# Reshaping a nanobody against a halobacterial HTH bat-type protein

The nanobody covers a patch of helices and loops on an HTH bat-type domain-containing protein from Halobacteria. Phenylalanines and other nonpolar residues share this surface with several acidic side chains.

Target sequence: MFGSTDAGVGRIYSVTPMPHAELTLTIPEEIWIGDVSRAYDDATFRILSALPGEDAGVGLAEITSDDLPAVLRDIENRESVTTLEILSHRDDSALVQFETSMPLLLFPVQGSGVPLEMPFTLSDGEAVWEISAPQERLSELGEQLEEFGISFSVDRIQQHLETEQVLTESQLELVQEAIDAGYYDTPRECSLTDLADRVGIAKSTCSETLHRAEEQILKQFVSDHPAR

Starting nanobody: EVQLVESGGGLVQAGGSLGLSCSASGLTYRVLIMGWYRQAPGKQREFVARIPDFGKKIYADTVKGRFTISRDNAKNTVYLQMNSLKPEDTAVYYCSSLVSNMERYWGQGTLVTVSS

The predicted pose of the binder on its target:
Amino acid sequence: MFGSTDAGVGRIYSVTPMPHAELTLTIPEEIWIGDVSRAYDDATFRILSALPGEDAGVGLAEITSDDLPAVLRDIENRESVTTLEILSHRDDSALVQFETSMPLLLFPVQGSGVPLEMPFTLSDGEAVWEISAPQERLSELGEQLEEFGISFSVDRIQQHLETEQVLTESQLELVQEAIDAGYYDTPRECSLTDLADRVGIAKSTCSETLHRAEEQILKQFVSDHPAR
Amino acid sequence: EVQLVESGGGLVQAGGSLGLSCSASGLTYRVLIMGWYRQAPGKQREFVARIPDFGKKIYADTVKGRFTISRDNAKNTVYLQMNSLKPEDTAVYYCSSLVSNMERYWGQGTLVTVSS
Repeated sequence: MFGSTDAGVGRIYSVTPMPHAELTLTIPEEIWIGDVSRAYDDATFRILSALPGEDAGVGLAEITSDDLPAVLRDIENRESVTTLEILSHRDDSALVQFETSMPLLLFPVQGSGVPLEMPFTLSDGEAVWEISAPQERLSELGEQLEEFGISFSVDRIQQHLETEQVLTESQLELVQEAIDAGYYDTPRECSLTDLADRVGIAKSTCSETLHRAEEQILKQFVSDHPAR
Repeated sequence: EVQLVESGGGLVQAGGSLGLSCSASGLTYRVLIMGWYRQAPGKQREFVARIPDFGKKIYADTVKGRFTISRDNAKNTVYLQMNSLKPEDTAVYYCSSLVSNMERYWGQGTLVTVSS
């Protein structure tokens, strides 16, 4: 069954644990986007895309404000904003492309190698980031943020169940068959007896193997997502 | 190719002052942060002070109020003024530079000895 090939028999490839973190960053003073967002506390910057350059960065953002003309004028006058292009404008929002000589947000990401999820929002000098990366890379991100004087708080961390060696090979194979047969569906499409017959084992063996597999999965899940 | 050269180290009596400087050459990338670290014999290298291209100077708690970092961007030079020196400040002082491609460079170090 699962032992279809020598290379695949009994081995599940390793997966590094992949936490998902939500961070709130405080943008330092004298960084244009932080300063503008603090000066216009109703303004929201939704960063849709950001690209690095050699000594500059290019960003695409949707800016929403009750006083949008004043916000855009302020941005245009910032020394570190070298280009501001208004791509579209409606009521209280505008889609803009900007170039900046201080792309603060890009340096910690480059230094740590984490993939930053976009879009993200920035308002009142704070940015909210969502990052899925191995723990080691999340730690490197924190170090890079500190290096640049960017304060941050960890709002949430979620862990997902690792597939790496959680189950024995026989447990995983049986669980996979159970899923495929609809044993874990609600309502069930496969009884325990039917499942045991399908895989050619005694019902008691099937029951015990599933229970041990369920134990490992459930305990790992709760460990990674503790109740408050 | 990239070189950071420290100078100004030496022997000084406790309570005295000493100024360090570090010049960077061979840089092709923008310098984002310059700083000073130190390593006493048998101990790990520890942070002393850093000055980013923007924002506030940052100091280790053990040197706040006694040390002052500054930089001259035109010369790619960073300075460390050390006042009210203590024997505990005895260490090899290393200059550091972080550039825009996120590489960090180190100087060879300059020895500061504070006699009691």

Residues are numbered sequentially along each chain, not by an antibody scheme. All structures and binding effects come from a model and its scoring of the interface, not from measurement. Each trial applies a few swaps to the template, the best design so far.

## CDR1 and CDR3 around the target's phenylalanines

Trial 1 makes Leu32Arg/Ser100Arg/Arg104Val. In CDR1, Leu32 rests on target Phe107 and Phe148. In CDR3, Ser100 grazes target Glu54, Phe107 and Gln110, while Arg104 forms a salt bridge with target Glu147. Predicted affinity decreases sharply. No reliable pose emerges, but valine cannot keep the salt bridge, and a charge at position 32 may suit the aromatic rings poorly.

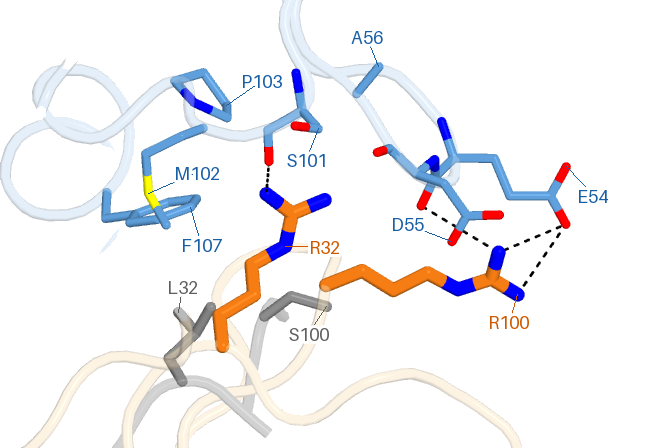
Leu32Arg and Ser100Arg near target Glu54, Asp55 and Phe107, with old side chains gray, new ones orange and target residues blue. The close-ups each come from a single predicted structure, whose polar contacts are dashed; the discussion ignores those that don't recur across predictions.

Trial 2 tests Arg30Ile/Asp53Trp/Leu98Phe. Arg30 hydrogen-bonds to the backbone of target Ser101, Asp53 brushes target Met102, and Leu98 lies against target Phe148. The variant is far inferior by the score, and its placement is uncertain. Isoleucine's side chain cannot donate a hydrogen bond, and the two added aromatics may crowd the interface.

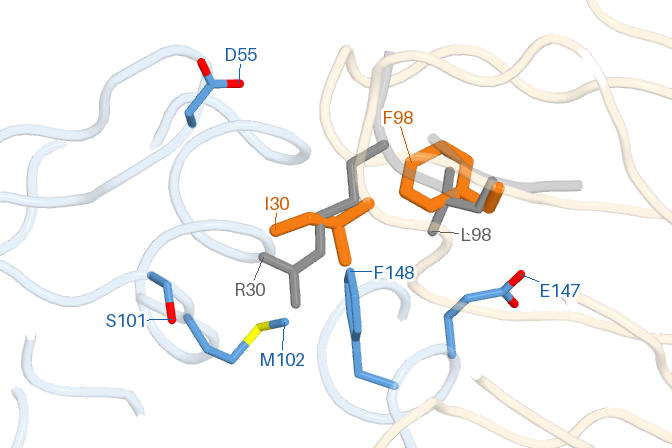
Arg30Ile and Leu98Phe, with target Ser101, Met102 and Phe148.

Trial 3 combines Leu98Phe/Ser100Thr, altering the leucine on target Phe148 and the serine that skims target Phe107. Predicted binding is much weaker. There is no dependable structure to inspect, but Leu98Phe has now appeared in two large losses. This suggests little room for a ring, although the swap is never tested alone.

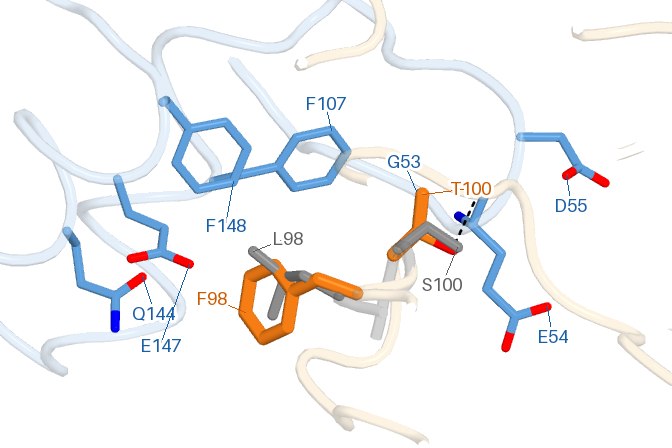
Leu98Phe and Ser100Thr, with target Glu54, Phe107 and Phe148.

## CDR1 and CDR2 across the nonpolar patch

Trial 4 introduces Leu32Asn/Ile33Thr/Asp53Tyr. Leu32 spans both target phenylalanines, Ile33 meets target Glu147 and Phe148, and Asp53 just reaches target Met102. The modelled interaction gets far weaker, leaving the new contacts unclear. Asparagine and threonine probably cover the rings less well than the hydrocarbons they replace, though the tyrosine may contribute.

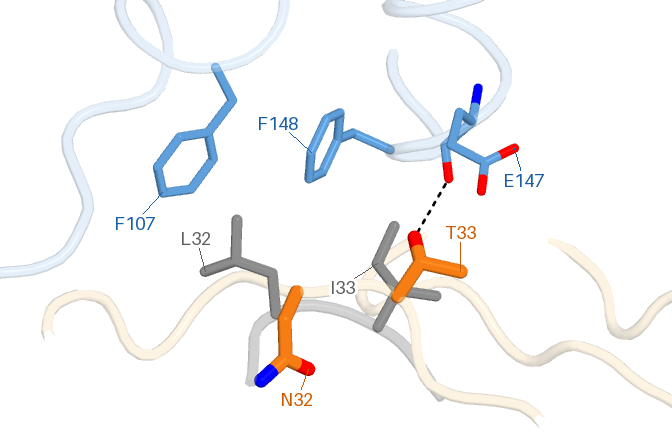
Leu32Asn and Ile33Thr beside target Phe107, Glu147 and Phe148.

Trial 5 changes CDR2 with Arg50Gln/Phe54Pro. Arg50 hydrogen-bonds to the backbone of target Glu146 and leans on Glu147, while Phe54 nestles among target Ile31, Met102, Leu104 and Phe148. Predicted affinity decreases greatly. The model finds no convincing arrangement, plausibly because proline cannot fill the aromatic ring's space and also constrains the loop.

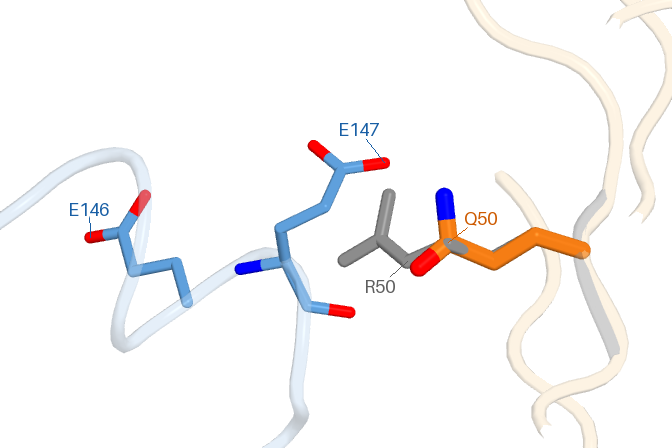
Arg50Gln, overlaid on the template's pose, near target Glu146 and Glu147.

Trial 6 applies Leu32Ser/Ile33His to the pair that covers target Phe107, Glu147 and Phe148. By the score, the result is greatly inferior, and its pose cannot be trusted. As in trial 4, both positions become more polar, which supports the inference that this patch prefers aliphatic partners.

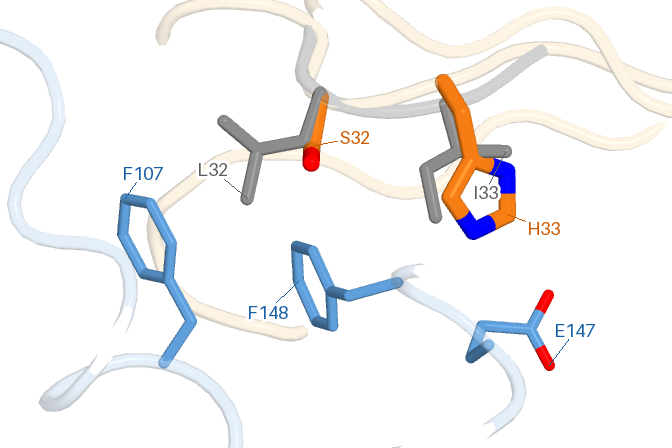
Leu32Ser and Ile33His, placed in the template's pose, with target Phe107, Glu147 and Phe148.

## The target's loops and acidic residues

Trial 7 makes Arg30Lys/Lys56Ile/Ser100Arg. Arg30 bonds to the backbone of target Ser101, Lys56 has no consistent partner, and Ser100 lightly meets target Glu54, Phe107 and Gln110. Predicted binding is essentially unchanged, so the starting design remains the template.

Lys30 only grazes target Ser101, but Arg100 now bonds to that backbone and lies along target Asp55, Pro103 and Phe107. Ile56 reaches target Pro28. Meanwhile, binder Phe54 loses target Met102, and binder Met102 loses target Gly111. Gains and losses may cancel. Since Arg100 is tolerated here, the other two swaps become likelier causes of the loss in trial 1.

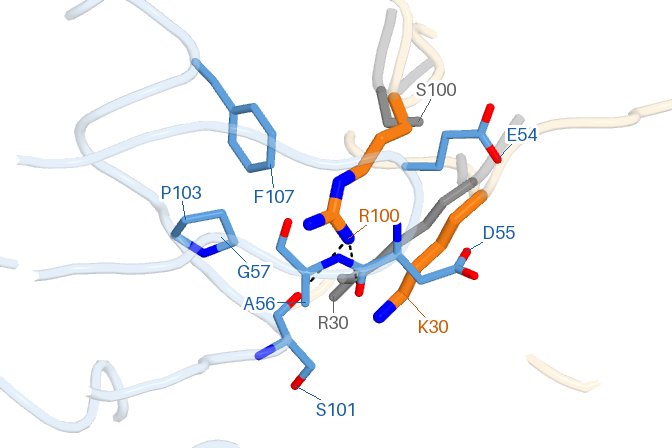
Ser100Arg and Arg30Lys, with target Asp55, Ser101, Pro103 and Phe107.

Trial 8 tests Arg50Ser/Pro52Leu. Arg50 engages target Glu146 and Glu147, whereas Pro52 makes no lasting contact. Predicted affinity increases, and this variant becomes the template.

Ser50 hydrogen-bonds to the backbone of target Glu147, and Leu52 brushes target Leu104 and Glu147. The binder's framework residues Tyr37 and Phe47 now meet that glutamate too, and Lys56 reaches target Pro28, although binder Leu32 and Met102 leave target Phe148. A shorter residue at position 50 may let the framework settle closer, but the two swaps cannot be separated.

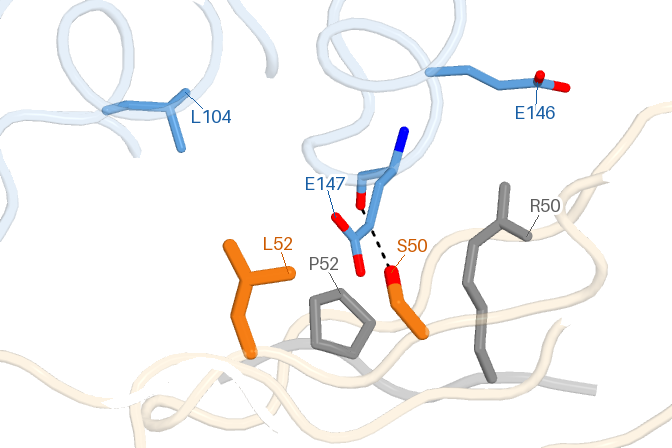
Arg50Ser and Pro52Leu near target Leu104, Glu146 and Glu147.

Trial 9 introduces Ser100Asn/Arg104Thr. In the new template, Ser100 hydrogen-bonds to target Asp55 and the backbone of target Glu54, while Arg104 still pairs with target Glu147. The modelled interaction gets much weaker, with no well-defined pose. Losing the charge pair is a likely cause, though asparagine could also disturb the serine's bonds.

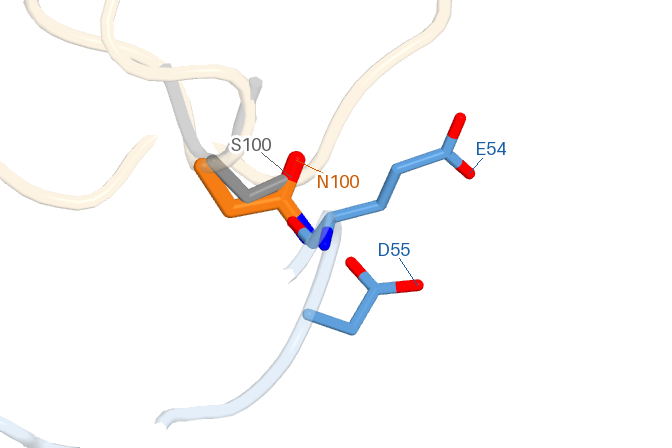
Ser100Asn, superimposed on the template's pose, beside target Glu54 and Asp55.

Trial 10 combines Ile33Leu/Ser50Thr/Ser100Leu. Ile33 sits on target Glu147 and Phe148, Ser50 bonds to that glutamate's backbone, and Ser100 bonds to target Glu54 and Asp55. The variant is superior by the score, and all three swaps carry forward.

Leu33 and Thr50 keep their predecessors' contacts, while binder Tyr37 no longer presses against target Glu147. Leu100 exchanges hydrogen bonds for packing against target Asp55 and Phe107. Covering an aromatic ring may be worth more than polar bonds that water can replace, although no single swap can be credited.

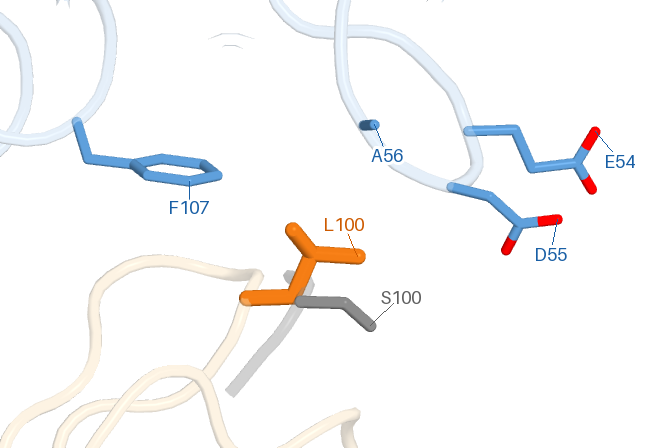
Ser100Leu with target Glu54, Asp55 and Phe107.

## CDR2 and its neighbors around target Glu147 to Gly149

Trial 11 makes Lys56Arg/Arg104Ser. Lys56 rests on target Pro28, and Arg104 supplies the salt bridge to target Glu147. Predicted binding is far weaker, and the complex has no reliable geometry. Lysine to arginine preserves charge, so suspicion falls mainly on the removal of Arg104, as in trials 1 and 9.

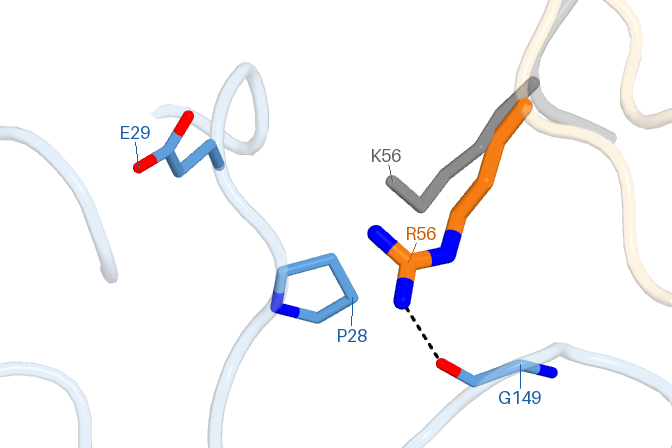
Lys56Arg near target Pro28, Glu29 and Gly149.

Trial 12 tests Leu33Ile/Ile58Leu, restoring the original residue at position 33. Leu33 contacts target Glu147 and Phe148, while Ile58 contacts target Phe148 and Gly149. The modelled interaction gets stronger, making this the template.

Ile33 keeps the same partners, and Leu58 lies against target Glu147 and Gly149. Binder Leu32 regains target Phe148, Phe54 picks up target Leu104, and Lys56 meets target Gly149. Binder Tyr37 and Thr50 lose hydrogen bonds to target Glu147, and Phe47 leaves target Glu146. Both swaps merely move a side-chain branch, so a better fit of shapes is the likely explanation.

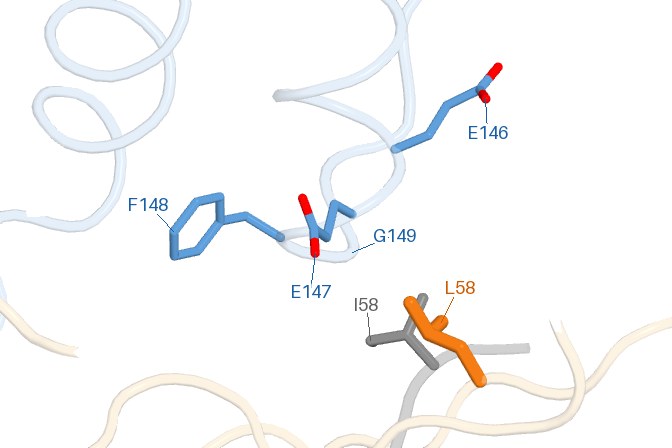
Ile58Leu beside target Glu146, Glu147, Phe148 and Gly149.

Trial 13 introduces Tyr29Val/Leu52Ser. Tyr29 has no persistent target partner, and Leu52 by now rests on target Phe148. Predicted affinity decreases steeply, and no clear pose remains. Serine probably leaves the ring less well covered. The contacts do not explain any effect of Tyr29Val.

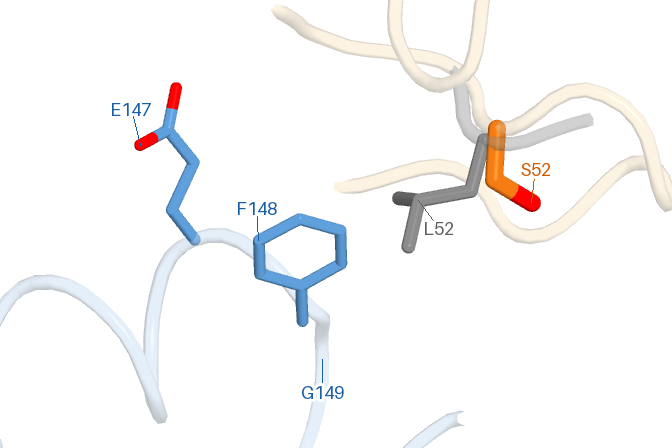
Leu52Ser, overlaid on the template's pose, with target Glu147, Phe148 and Gly149.

## CDR2 at the target's Pro28 and Ile31

Trial 14 applies Phe54Thr/Arg104Gln. Phe54 sits among target Pro28, Ile31, Met102 and Leu104, and Arg104 pairs with target Glu147. The design is far inferior by the score and cannot be placed with confidence. Threonine offers much less nonpolar surface and glutamine has no charge, so either swap could be responsible.

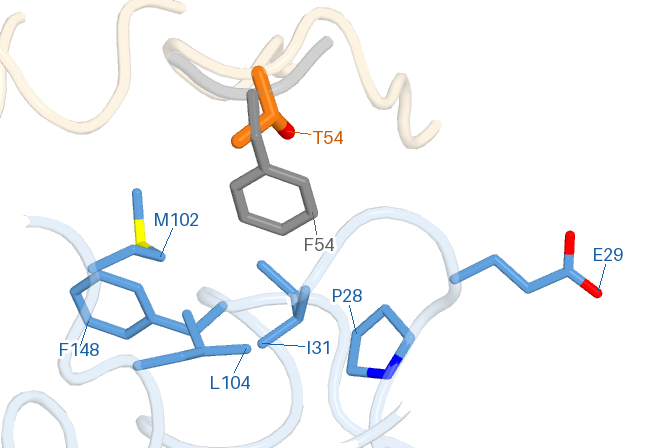
Phe54Thr, set in the template's pose, among target Pro28, Ile31, Met102 and Leu104.

Trial 15 combines Ile33Pro/Asp53Leu/Phe54Trp. Ile33 touches target Glu147 and Phe148, Asp53 skims target Met102, and Phe54 occupies the nonpolar cluster around target Ile31. Predicted binding is much weaker, with the new contacts unresolved. Proline may distort CDR1, tryptophan may be too bulky, or Asp53 may help shape its loop.

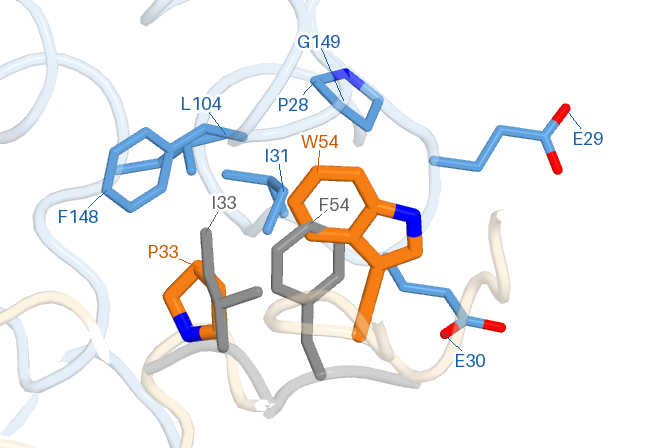
Phe54Trp and Ile33Pro, with target Pro28, Ile31, Leu104 and Phe148.

## The whole interface

The best design is the template from trial 12, which differs from the start by Arg50Thr/Pro52Leu/Ile58Leu/Ser100Leu. Its predicted binding is far stronger than the starting nanobody's, and its interface is modelled with confidence.

Final nanobody: EVQLVESGGGLVQAGGSLGLSCSASGLTYRVLIMGWYRQAPGKQREFVATILDFGKKLYADTVKGRFTISRDNAKNTVYLQMNSLKPEDTAVYYCSSLVLNMERYWGQGTLVTVSS

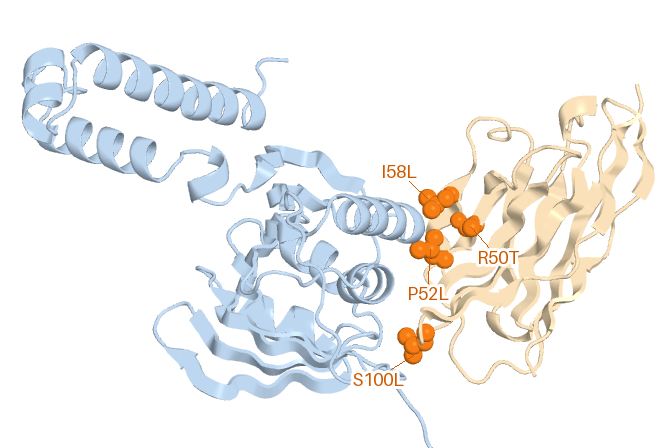
The final complex, with the target pale blue, the binder pale orange and side chains that differ from the start as orange spheres.

The predictions favor nonpolar cover for the target's two phenylalanines. Binder Leu32, Ile33, Leu52, Leu98 and Met102 surround target Phe148, while binder Leu32, Leu100 and Met102 cover target Phe107. Position 33 accepts isoleucine or leucine. Alongside them, binder Phe54 fits among target Pro28, Ile31, Met102 and Leu104.

Around target Glu147, the favored combination is a small residue at binder position 50, leucine at 58 and a salt bridge from Arg104. Binder Arg30 adds a hydrogen bond to the backbone of target Ser101.

Because swaps always come in groups, the cautions are inferences. The predictions disfavor replacing Arg104 with a neutral residue, putting polar side chains at binder positions 32, 33 or 52, enlarging Leu98 to phenylalanine, introducing proline at 33 or 54, and exchanging Phe54 for something smaller or bulkier.